# A nanobody against a DUF3572 protein from Hyphomicrobiales

A tryptophan in a loop near the target's C-terminus was the landmark of this site, with a largely nonpolar patch of helices alongside it. The target was a DUF3572 domain-containing protein from Hyphomicrobiales, possibly just one domain of it, and the binder was a nanobody. Every structure and outcome here came from computational prediction, and none was tested experimentally.

Target sequence: MTPEAAETLALEAISFIAGDEDLVAGLFDQTGMGVDELRDALGNADTVGQTLAGVLDYLLMNDEWVLNFAEQVNIAPEKVLSARVALPGGQHWGSI

Starting nanobody: EVQLVESGGGLVQPGGSLRLSCAASGYAVRNRDMGWYRQAPGKGREFVAAIEVGGSIEYADSVKGRFTISRDNSKNTVYLQMNSLRAEDTAVYYCAAPGPFNGGNFYWGQGTQVTVSS

Computed backbone of the complex, before any changes:
Amino acid sequence: MTPEAAETLALEAISFIAGDEDLVAGLFDQTGMGVDELRDALGNADTVGQTLAGVLDYLLMNDEWVLNFAEQVNIAPEKVLSARVALPGGQHWGSI
Amino acid sequence: EVQLVESGGGLVQPGGSLRLSCAASGYAVRNRDMGWYRQAPGKGREFVAAIEVGGSIEYADSVKGRFTISRDNSKNTVYLQMNSLRAEDTAVYYCAAPGPFNGGNFYWGQGTQVTVSS
């Protein structure tokens, strides 16, 4: 999957989450972000890629959410994970 | 609620083997990066191994060739096979699951003790 296709899919994932108040609440509860923080991150070229990856990471925590999203946008469910892999911001592993 | 439960630790002689398990709930192991850390007394948490969503696997230099990370998606579980154990591998071993966003925010289990002693 190209980075551009992955970014498009991640934007669709935001629309999917935005259409469900429980998913929206969960996203903000797990991240500590609000609507303003998300909007600012999406509007900043330095952070937009990582932010889109984070949205997919949230969705990928739950297999039922992934299946429902994939059905809504008419894609194979495995393409959601493929989109995440094509985006930047992999986990940095190091001693703490 | 995300929960990680480590098991499989114990007392073992040098050169022995142990297999650690991390059973996850509220967190889909198949879709997420997962890692193992360890902490010896008086030290910080040291990276041990990670398995990434893209299939990439990373090991700390000190464990390469001796430890193997794997996962079983049907059991929502991550494993650490530890072979050729040494005294310096003695530590509490923790399963680590990254949260979404802000890449320093991990979910942690309570840990399982591994003791390598003659």
């Amino acid at each position: 999957m190209t980075p551009e296709a992955a970014e498009t899919l991640a934007l669709e994932a935001i629309s999917f989450i935005a259409g469900d108040e429980d998913l929206v609440a969960g996203l903000f509860d797990q991240t500590g972000m609000g609507v303003d923080e998300l909007r600012d991150a999406l509007g900043n070229a330095d952070t937009v890629g990582q932010t889109l990856a984070g949205v997919l990471d949230y969705l990928l925590m739950n297999d039922e959410w992934v299946l429902n999203f994939a059905e809504q946008v008419n894609i194979a469910p495995e393409k959601v994970l493929s989109a995440r892999v094509a985006l930047p911001g992999g986990q940095h592993w190091g001693s703490i | 609620e995300v929960q990680l439960v480590e098991s499989g630790g114990g007392l073992v002689q040098p050169g022995g083997s142990l297999r650690l398990s991390c059973a996850a709930s509220g967190y889909a192991v198949r879709n997420r990066d997962m890692g193992w850390y360890r902490q010896a007394p008086g030290k910080g948490r040291e990276f041990v191994a990670a398995i990434e969503v893209g299939g990439s696997i990373e090991y700390a230099d000190s464990v390469k060739g001796r430890f193997t990370i794997s996962r079983d998606n049907s059991k929502n579980t991550v494993y650490l096979q530890m072979n050729s154990l040494r005294a310096e591998d003695t530590a509490v071993y923790y399963c680590a699951a990254p949260g979404p966003f802000n890449g320093g925010n991990f979910y942690w289990g309570q840990g399982t003790q591994v003791t390598v002693s003659s």

Numbering ran sequentially along each chain, with no antibody scheme. That tryptophan, the target's Trp93, lay among the nanobody's Asp33, Tyr37, Phe47, Ala50, Pro98 and Phe106, while CDR1 and CDR3 reached onto the helices. Each candidate carried mutations in the nanobody and was compared with the template, the best design up to that point.

## The CDR loops and the helical face

The first candidate was Tyr27→Ser/Arg32→Pro, in CDR1. Tyr27 had rested on the target's Met61, and Arg32 had lain against target Leu60 and formed a salt bridge with Asp57. The pair was predicted to be very harmful, and no reliable pose emerged. Serine offers little surface to a methionine, and proline removes a charge and restricts the backbone, so either could have been responsible.

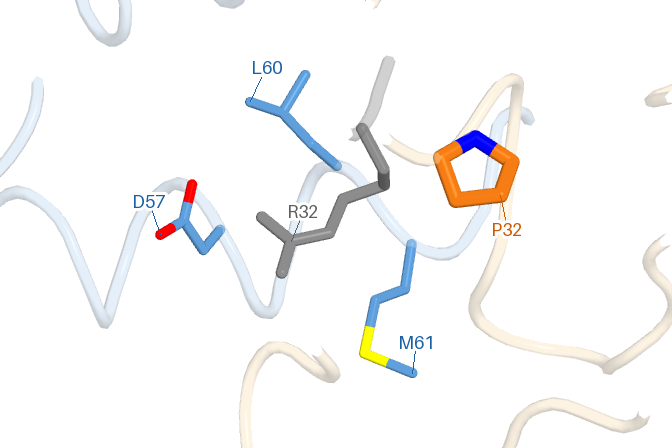
Arg32→Pro overlaid on the template's pose near target Asp57, Leu60 and Met61, with the old side chain gray, the new one orange and target residues blue. The close-ups each come from a single predicted structure, whose polar contacts are dashed; some don't hold up in repeat predictions, and the text doesn't count them.

In CDR3 came Pro100→Gly/Gly103→Thr. Pro100 had nestled against the target's Asp57, Tyr58 and Met61, whereas Gly103 only grazed its Gln91. A large reduction in affinity was expected, and the complex could not be modelled with confidence. Losing the proline ring plausibly cost both packing and loop rigidity.

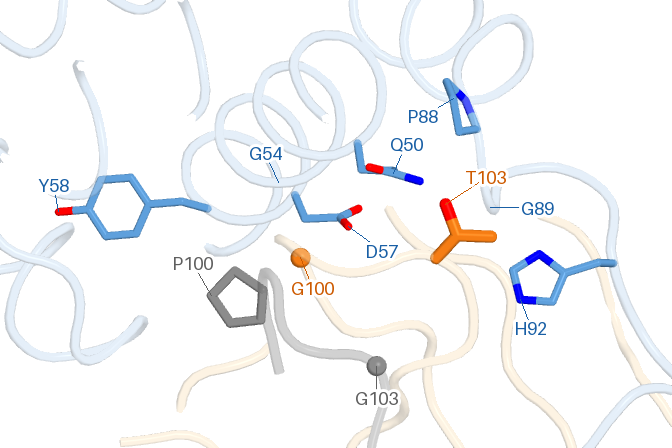
Pro100→Gly/Gly103→Thr, with target residues including Asp57, Tyr58 and His92.

Arg32→His/Glu52→Lys replaced the salt bridge partner of target Asp57, along with a CDR2 glutamate that had hydrogen-bonded to target Trp93. This was predicted to be highly beneficial, and it became the template. His32 hydrogen-bonded to the backbone of Asp57 and lay against both Leu60 and Met61 of the target. Lys52 hardly reached Trp93, and the nanobody's Arg45 lost a backbone bond to target Ile96. A compact ring may have fitted the helix better, or removing a negative charge may have suited this acidic target.

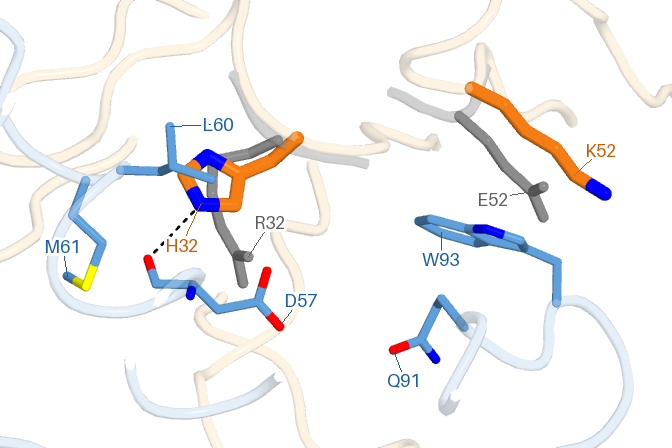
Arg32→His/Glu52→Lys, with target Asp57, Leu60, Met61 and Trp93.

## Around the tryptophan and along CDR1

With Gly35→Leu/Phe106→Tyr, both mutations bordered the target's Trp93. Gly35 had scarcely touched it, and Phe106 had leaned on it and on target Gln91. The prediction was strongly deleterious. Leu35 did reach Trp93, but Tyr106 left it for the target's Ile96 and a hydrogen bond to the His92 backbone. The leucine may have crowded a space that the tryptophan already filled.

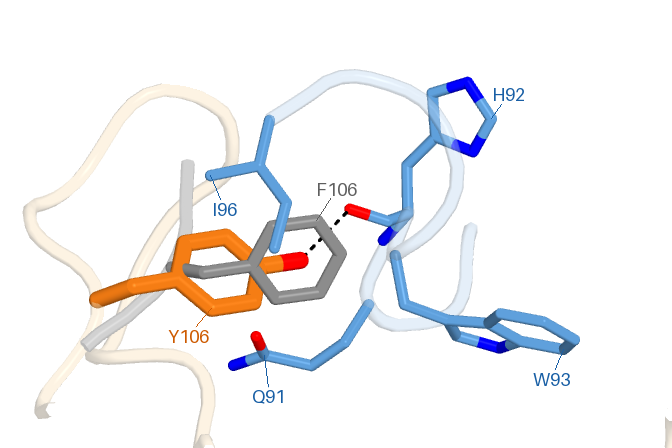
Phe106→Tyr, with target Gln91, His92, Trp93 and Ile96.

Next was Arg30→Thr/Asn31→Leu. Arg30 had been at the fringe of the target's Asp63 and Leu81. Asn31 had sat against target Leu60, hydrogen-bonding to its backbone and to Asp63. Affinity was expected to fall sharply, and the pose became uncertain. Leucine cannot make those side-chain bonds, and threonine removed a positive charge near the aspartate.

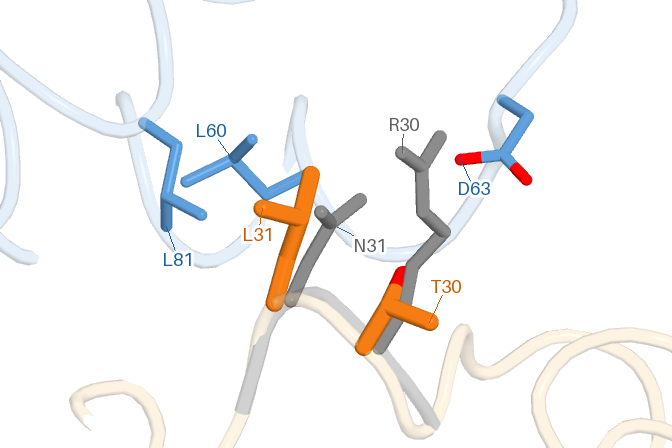
Arg30→Thr/Asn31→Leu overlaid on the template's pose, with target Leu60, Asp63 and Leu81.

His32→Tyr/Gly35→Leu changed the histidine held against target Asp57, Leu60 and Met61, and again the glycine beside Trp93. It was predicted to be severely harmful, leaving no dependable pose. Tyrosine may have been too long for the histidine's place, but Leu35, common to two poor candidates, was just as suspect.

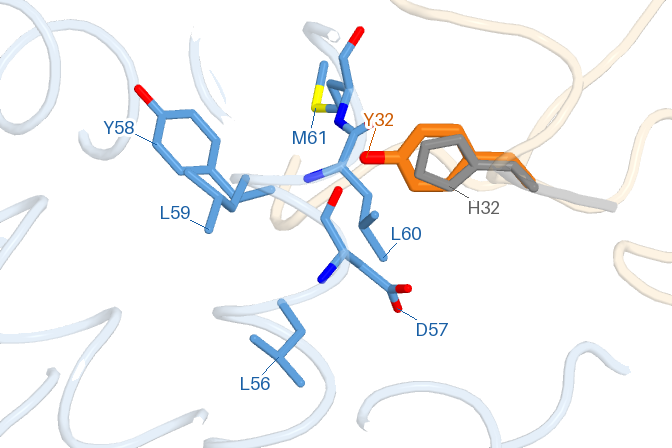
His32→Tyr overlaid on the template's pose, with the target segment from Leu56 to Met61.

Ala50→Phe/Phe106→Asp altered two residues in contact with the target's Trp93, the second also touching Gln91. The model predicted a strongly deleterious effect. Phe50 still met Trp93, but Asp106 held no lasting contact, and the nanobody's Asp33 lost the tryptophan as its Ala96 gained it. An added ring on one side apparently did not make up for a carboxylate replacing the ring on another.

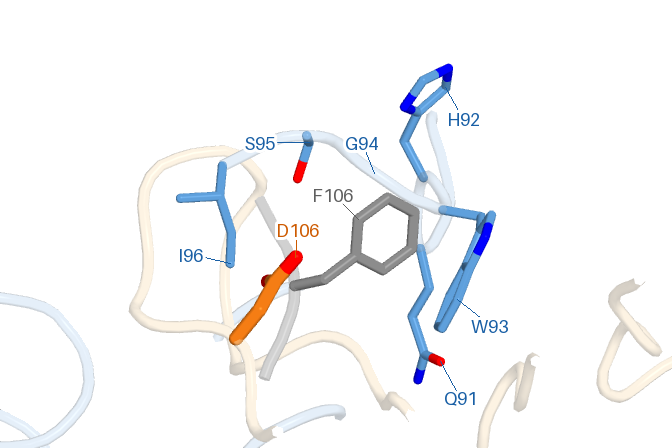
Ala50→Phe/Phe106→Asp at position 106, with target Gln91, Trp93 and Ile96.

In His32→Ile/Lys52→Leu, aliphatic side chains replaced the histidine bonded to the target's Asp57 backbone and the lysine that skimmed its Trp93. This was expected to reduce affinity greatly, and no trustworthy complex was found. The loss of a polar ring, of a positive charge, or of both could have been the cause.

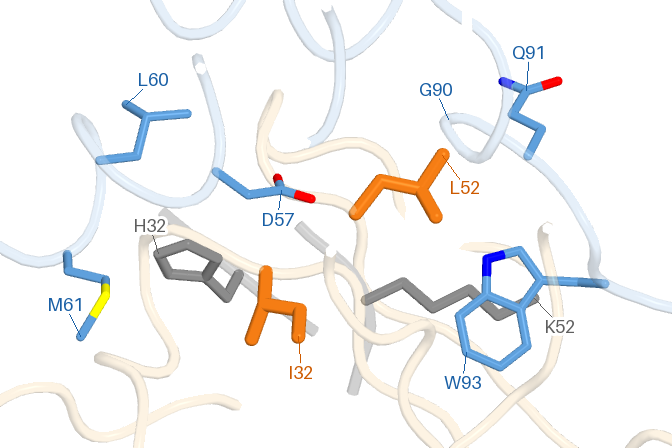
His32→Ile/Lys52→Leu, with target Asp57, Leu60, Met61 and Trp93.

## CDR3 and the region around target Thr31

Gly99→Ile/Gly103→Pro replaced two CDR3 glycines. Gly99 had made no consistent contact, and Gly103 had only brushed the target's Gln91. The pair was predicted to be very helpful and was carried forward as the template. Ile99 settled against target Thr31, while Pro103 stayed marginal. The nanobody's Asn102 gained a hydrogen bond to the Thr31 backbone, and its Tyr107 shifted its bond with target Gln30 to that residue's backbone. Added packing and a stiffer loop probably both contributed, though neither mutation was tried alone.

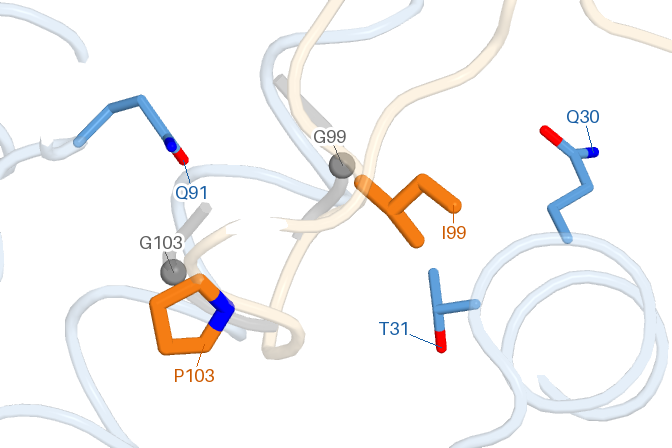
Gly99→Ile/Gly103→Pro, with target Gln30, Thr31 and Gln91.

Gly26→Arg/Asn102→Gln involved a glycine at the edge of target Met61 and the asparagine bonded to the target's Thr31 backbone. The predicted effect was neutral, so the template stayed. Arg26 remained peripheral and Gln102 kept the hydrogen bond, suggesting that a longer amide could do the same job.

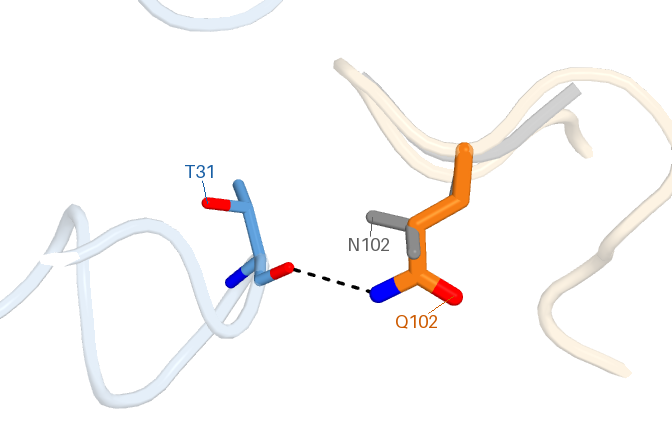
Asn102→Gln, with target Thr31.

Then came Phe101→Val/Gly104→Gln. Phe101 had occupied a pocket lined by the target's Leu27, Thr31, Met33, Thr51, Gly54 and Val55, while Gly104 lightly touched its Gln91 and Ile96. The mutations were predicted to be highly deleterious. Val101 no longer reached Leu27, Thr51 or Val55, and Gln104 added little. Valine was probably too short to fill the pocket.

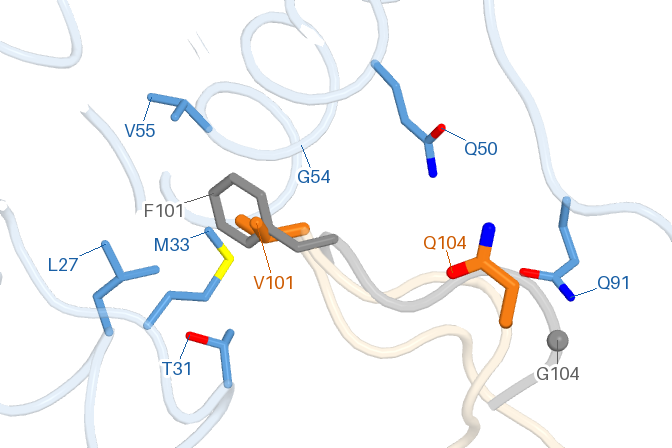
Phe101→Val/Gly104→Gln, with target residues including Leu27, Met33, Val55 and Gln91.

## Target Met61, the pocket and their surroundings

Tyr27→Arg/Gly35→Pro exchanged the ring on the target's Met61 and the glycine just within reach of its Trp93. A large loss of affinity was expected. Arg27 made only glancing contact, and the nanobody's Ala28 lost its backbone bond to Met61. Pro35 met Trp93, but the nanobody's Tyr37 lost it. Although hydrogen bonds formed elsewhere, both patches seemed to have been unsettled.

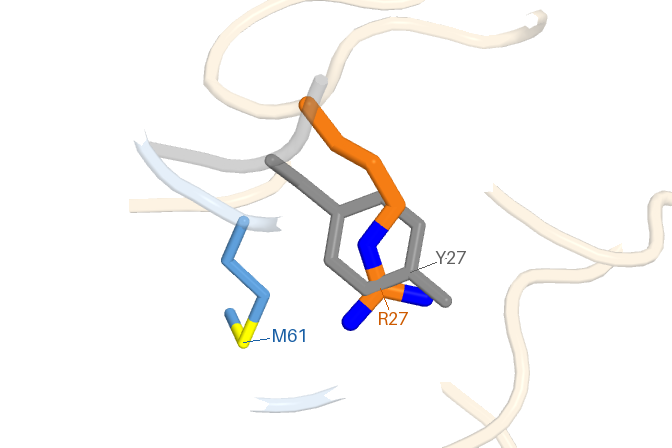
Tyr27→Arg, with target Met61.

Gly26→Leu/Phe101→Tyr combined the glycine bordering target Met61 with the phenylalanine in the pocket. It was predicted to do considerable harm. Leu26 stayed on the margin, and Tyr101 lost the target's Leu27, Met33 and Val55. The bonds from nanobody Asn102 and Tyr107 to the target backbone disappeared too. The hydroxyl likely fitted poorly in a nonpolar recess and displaced the loop.

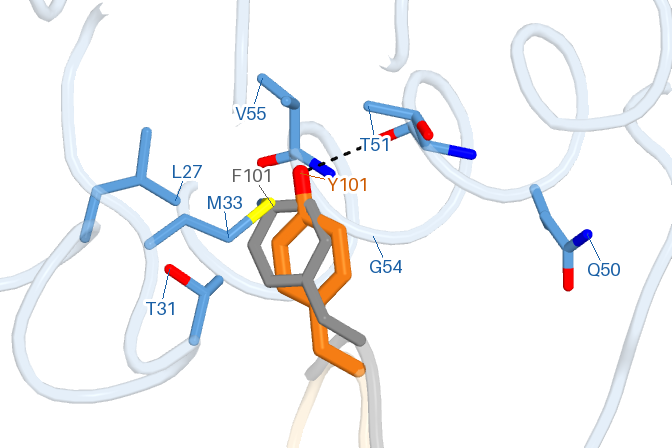
Phe101→Tyr, with target residues including Leu27, Thr31, Met33 and Val55.

In Pro103→Ala/Tyr107→Arg, the proline had been only loosely near target Gln91, while the tyrosine had rested on target Met61 and bonded to the Gln30 backbone. This candidate was predicted to be deleterious, though less so than the last. Ala103 remained peripheral, and Arg107 kept just a faint contact with Gln30. The missing aromatic contact, a looser loop, or both could account for it.

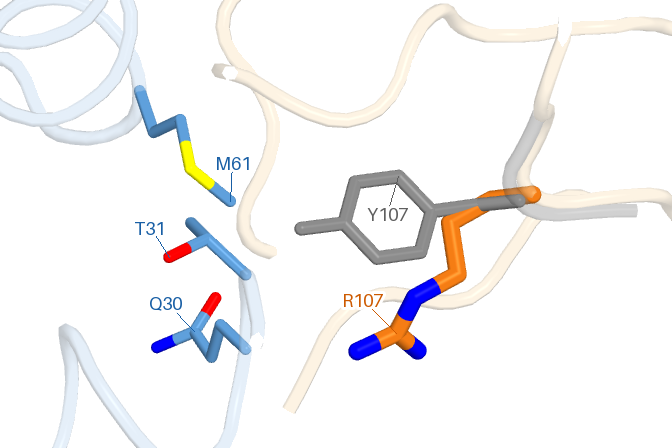
Tyr107→Arg, with target Gln30, Thr31 and Met61.

Pro100→Phe/Phe101→Glu changed the proline set among the target's Thr31, Asp57, Tyr58 and Met61, together with its neighbor in the pocket. Affinity was expected to drop steeply, and no convincing pose remained. Burying a carboxylate among nonpolar residues is costly, and the bulkier residue at 100 may have added crowding.

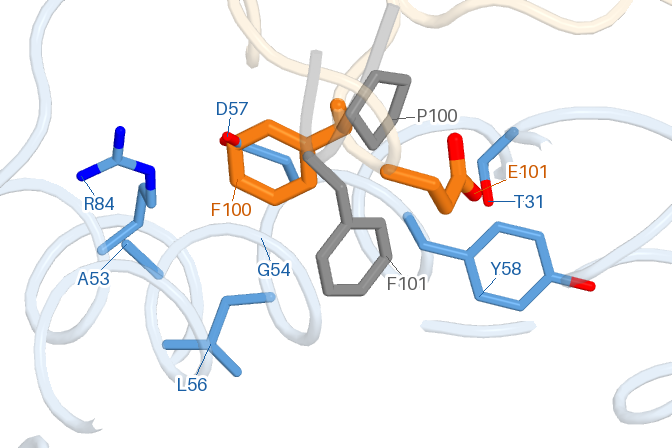
Pro100→Phe/Phe101→Glu overlaid on the template's pose, with target residues including Thr31, Gly54, Asp57 and Tyr58.

Asn31→Tyr/His32→Asn replaced the CDR1 residues that together held the target's Asp57, Leu60, Met61 and Asp63. The outcome was predicted to be very harmful. Tyr31 spread over target Leu60, Asp63, Val66 and Leu81 without the asparagine's hydrogen bonds. Asn32 bonded to the Leu60 backbone but lost the histidine's packing. CDR3 also lost backbone contacts at target Gln30 and Thr31, suggesting that the disturbance had spread.

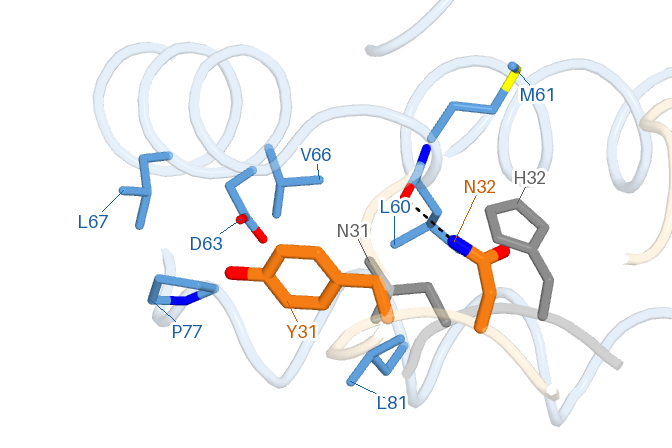
Asn31→Tyr/His32→Asn, with target residues including Leu60, Met61, Asp63 and Leu81.

Ala96→Val/Phe101→Leu enlarged an alanine that had hardly met target Trp93 and shrank the pocket residue. It was expected to reduce affinity, though less severely than the other candidates mutated at 101. Val96 reached Trp93, and Leu101 kept the target's Thr51, Gly54 and Val55 and gained Leu38, but lost Leu27, Thr31 and Met33. Leucine appeared to have suitable chemistry without the breadth of a ring.

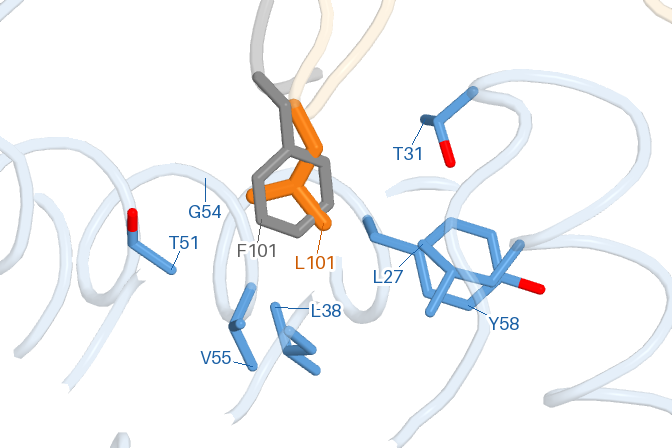
Phe101→Leu, with target residues including Leu27, Leu38, Thr51 and Val55.

Asn31→Tyr/Asn102→Arg replaced one asparagine bonded to the target's Leu60 and Asp63 and another bonded to its Thr31. It was predicted to be harmless, with no real gain, and the template was retained. Tyr31 lay against target Leu60 and Leu81 and hydrogen-bonded to Asp63. Arg102 bonded to the backbone of target Thr31 and Gly32 and formed a salt bridge with Glu37. This pointed to His32→Asn as the likelier source of the earlier loss with Tyr31, although Arg102 might have masked a cost here.

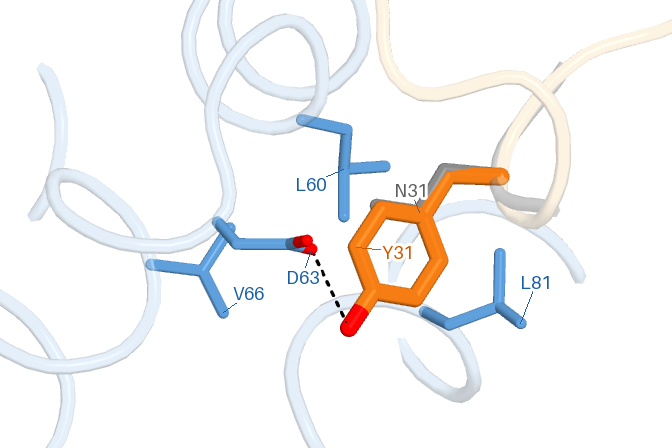
Asn31→Tyr, with target Leu60, Asp63, Val66 and Leu81.

## The whole interface

The best design overall carried Arg32→His/Glu52→Lys/Gly99→Ile/Gly103→Pro. It had a confidently modelled interface and was expected to enhance affinity greatly over the starting nanobody.

Final nanobody: EVQLVESGGGLVQPGGSLRLSCAASGYAVRNHDMGWYRQAPGKGREFVAAIKVGGSIEYADSVKGRFTISRDNSKNTVYLQMNSLRAEDTAVYYCAAPIPFNPGNFYWGQGTQVTVSS

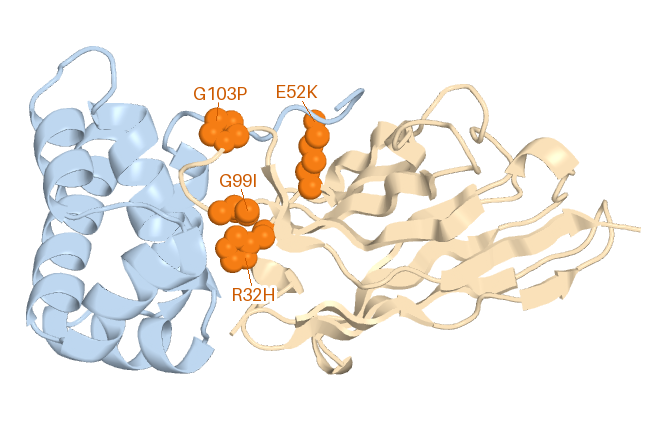
The final complex, with the target pale blue, the nanobody pale orange and side chains that differ from the start as orange spheres.

Because mutations came in pairs, preferences at single positions remained inferences. On the helical face, the predictions favored a broad, nonpolar ring at nanobody position 101, where phenylalanine did better than smaller, hydroxylated or charged replacements. They favored a firm CDR3 around it, with Ile99, Pro100 and Pro103, and a hydrogen-bond donor at 102, where several lengths were tolerated.

Around the target's Leu60, Met61 and Asp63, the predictions favored tyrosines at nanobody positions 27 and 107, the compact polar ring of His32, and a side chain at 31 able to bond to the aspartate.

At the target's Trp93, they favored keeping the nanobody's Tyr37, Phe47, Pro98 and Phe106, with small residues at 35, 50 and 96 and with Lys52, which had arrived alongside His32. The mutations to avoid were those that added bulk beside the tryptophan, put polar groups into the pocket, or traded an aromatic contact for a charge.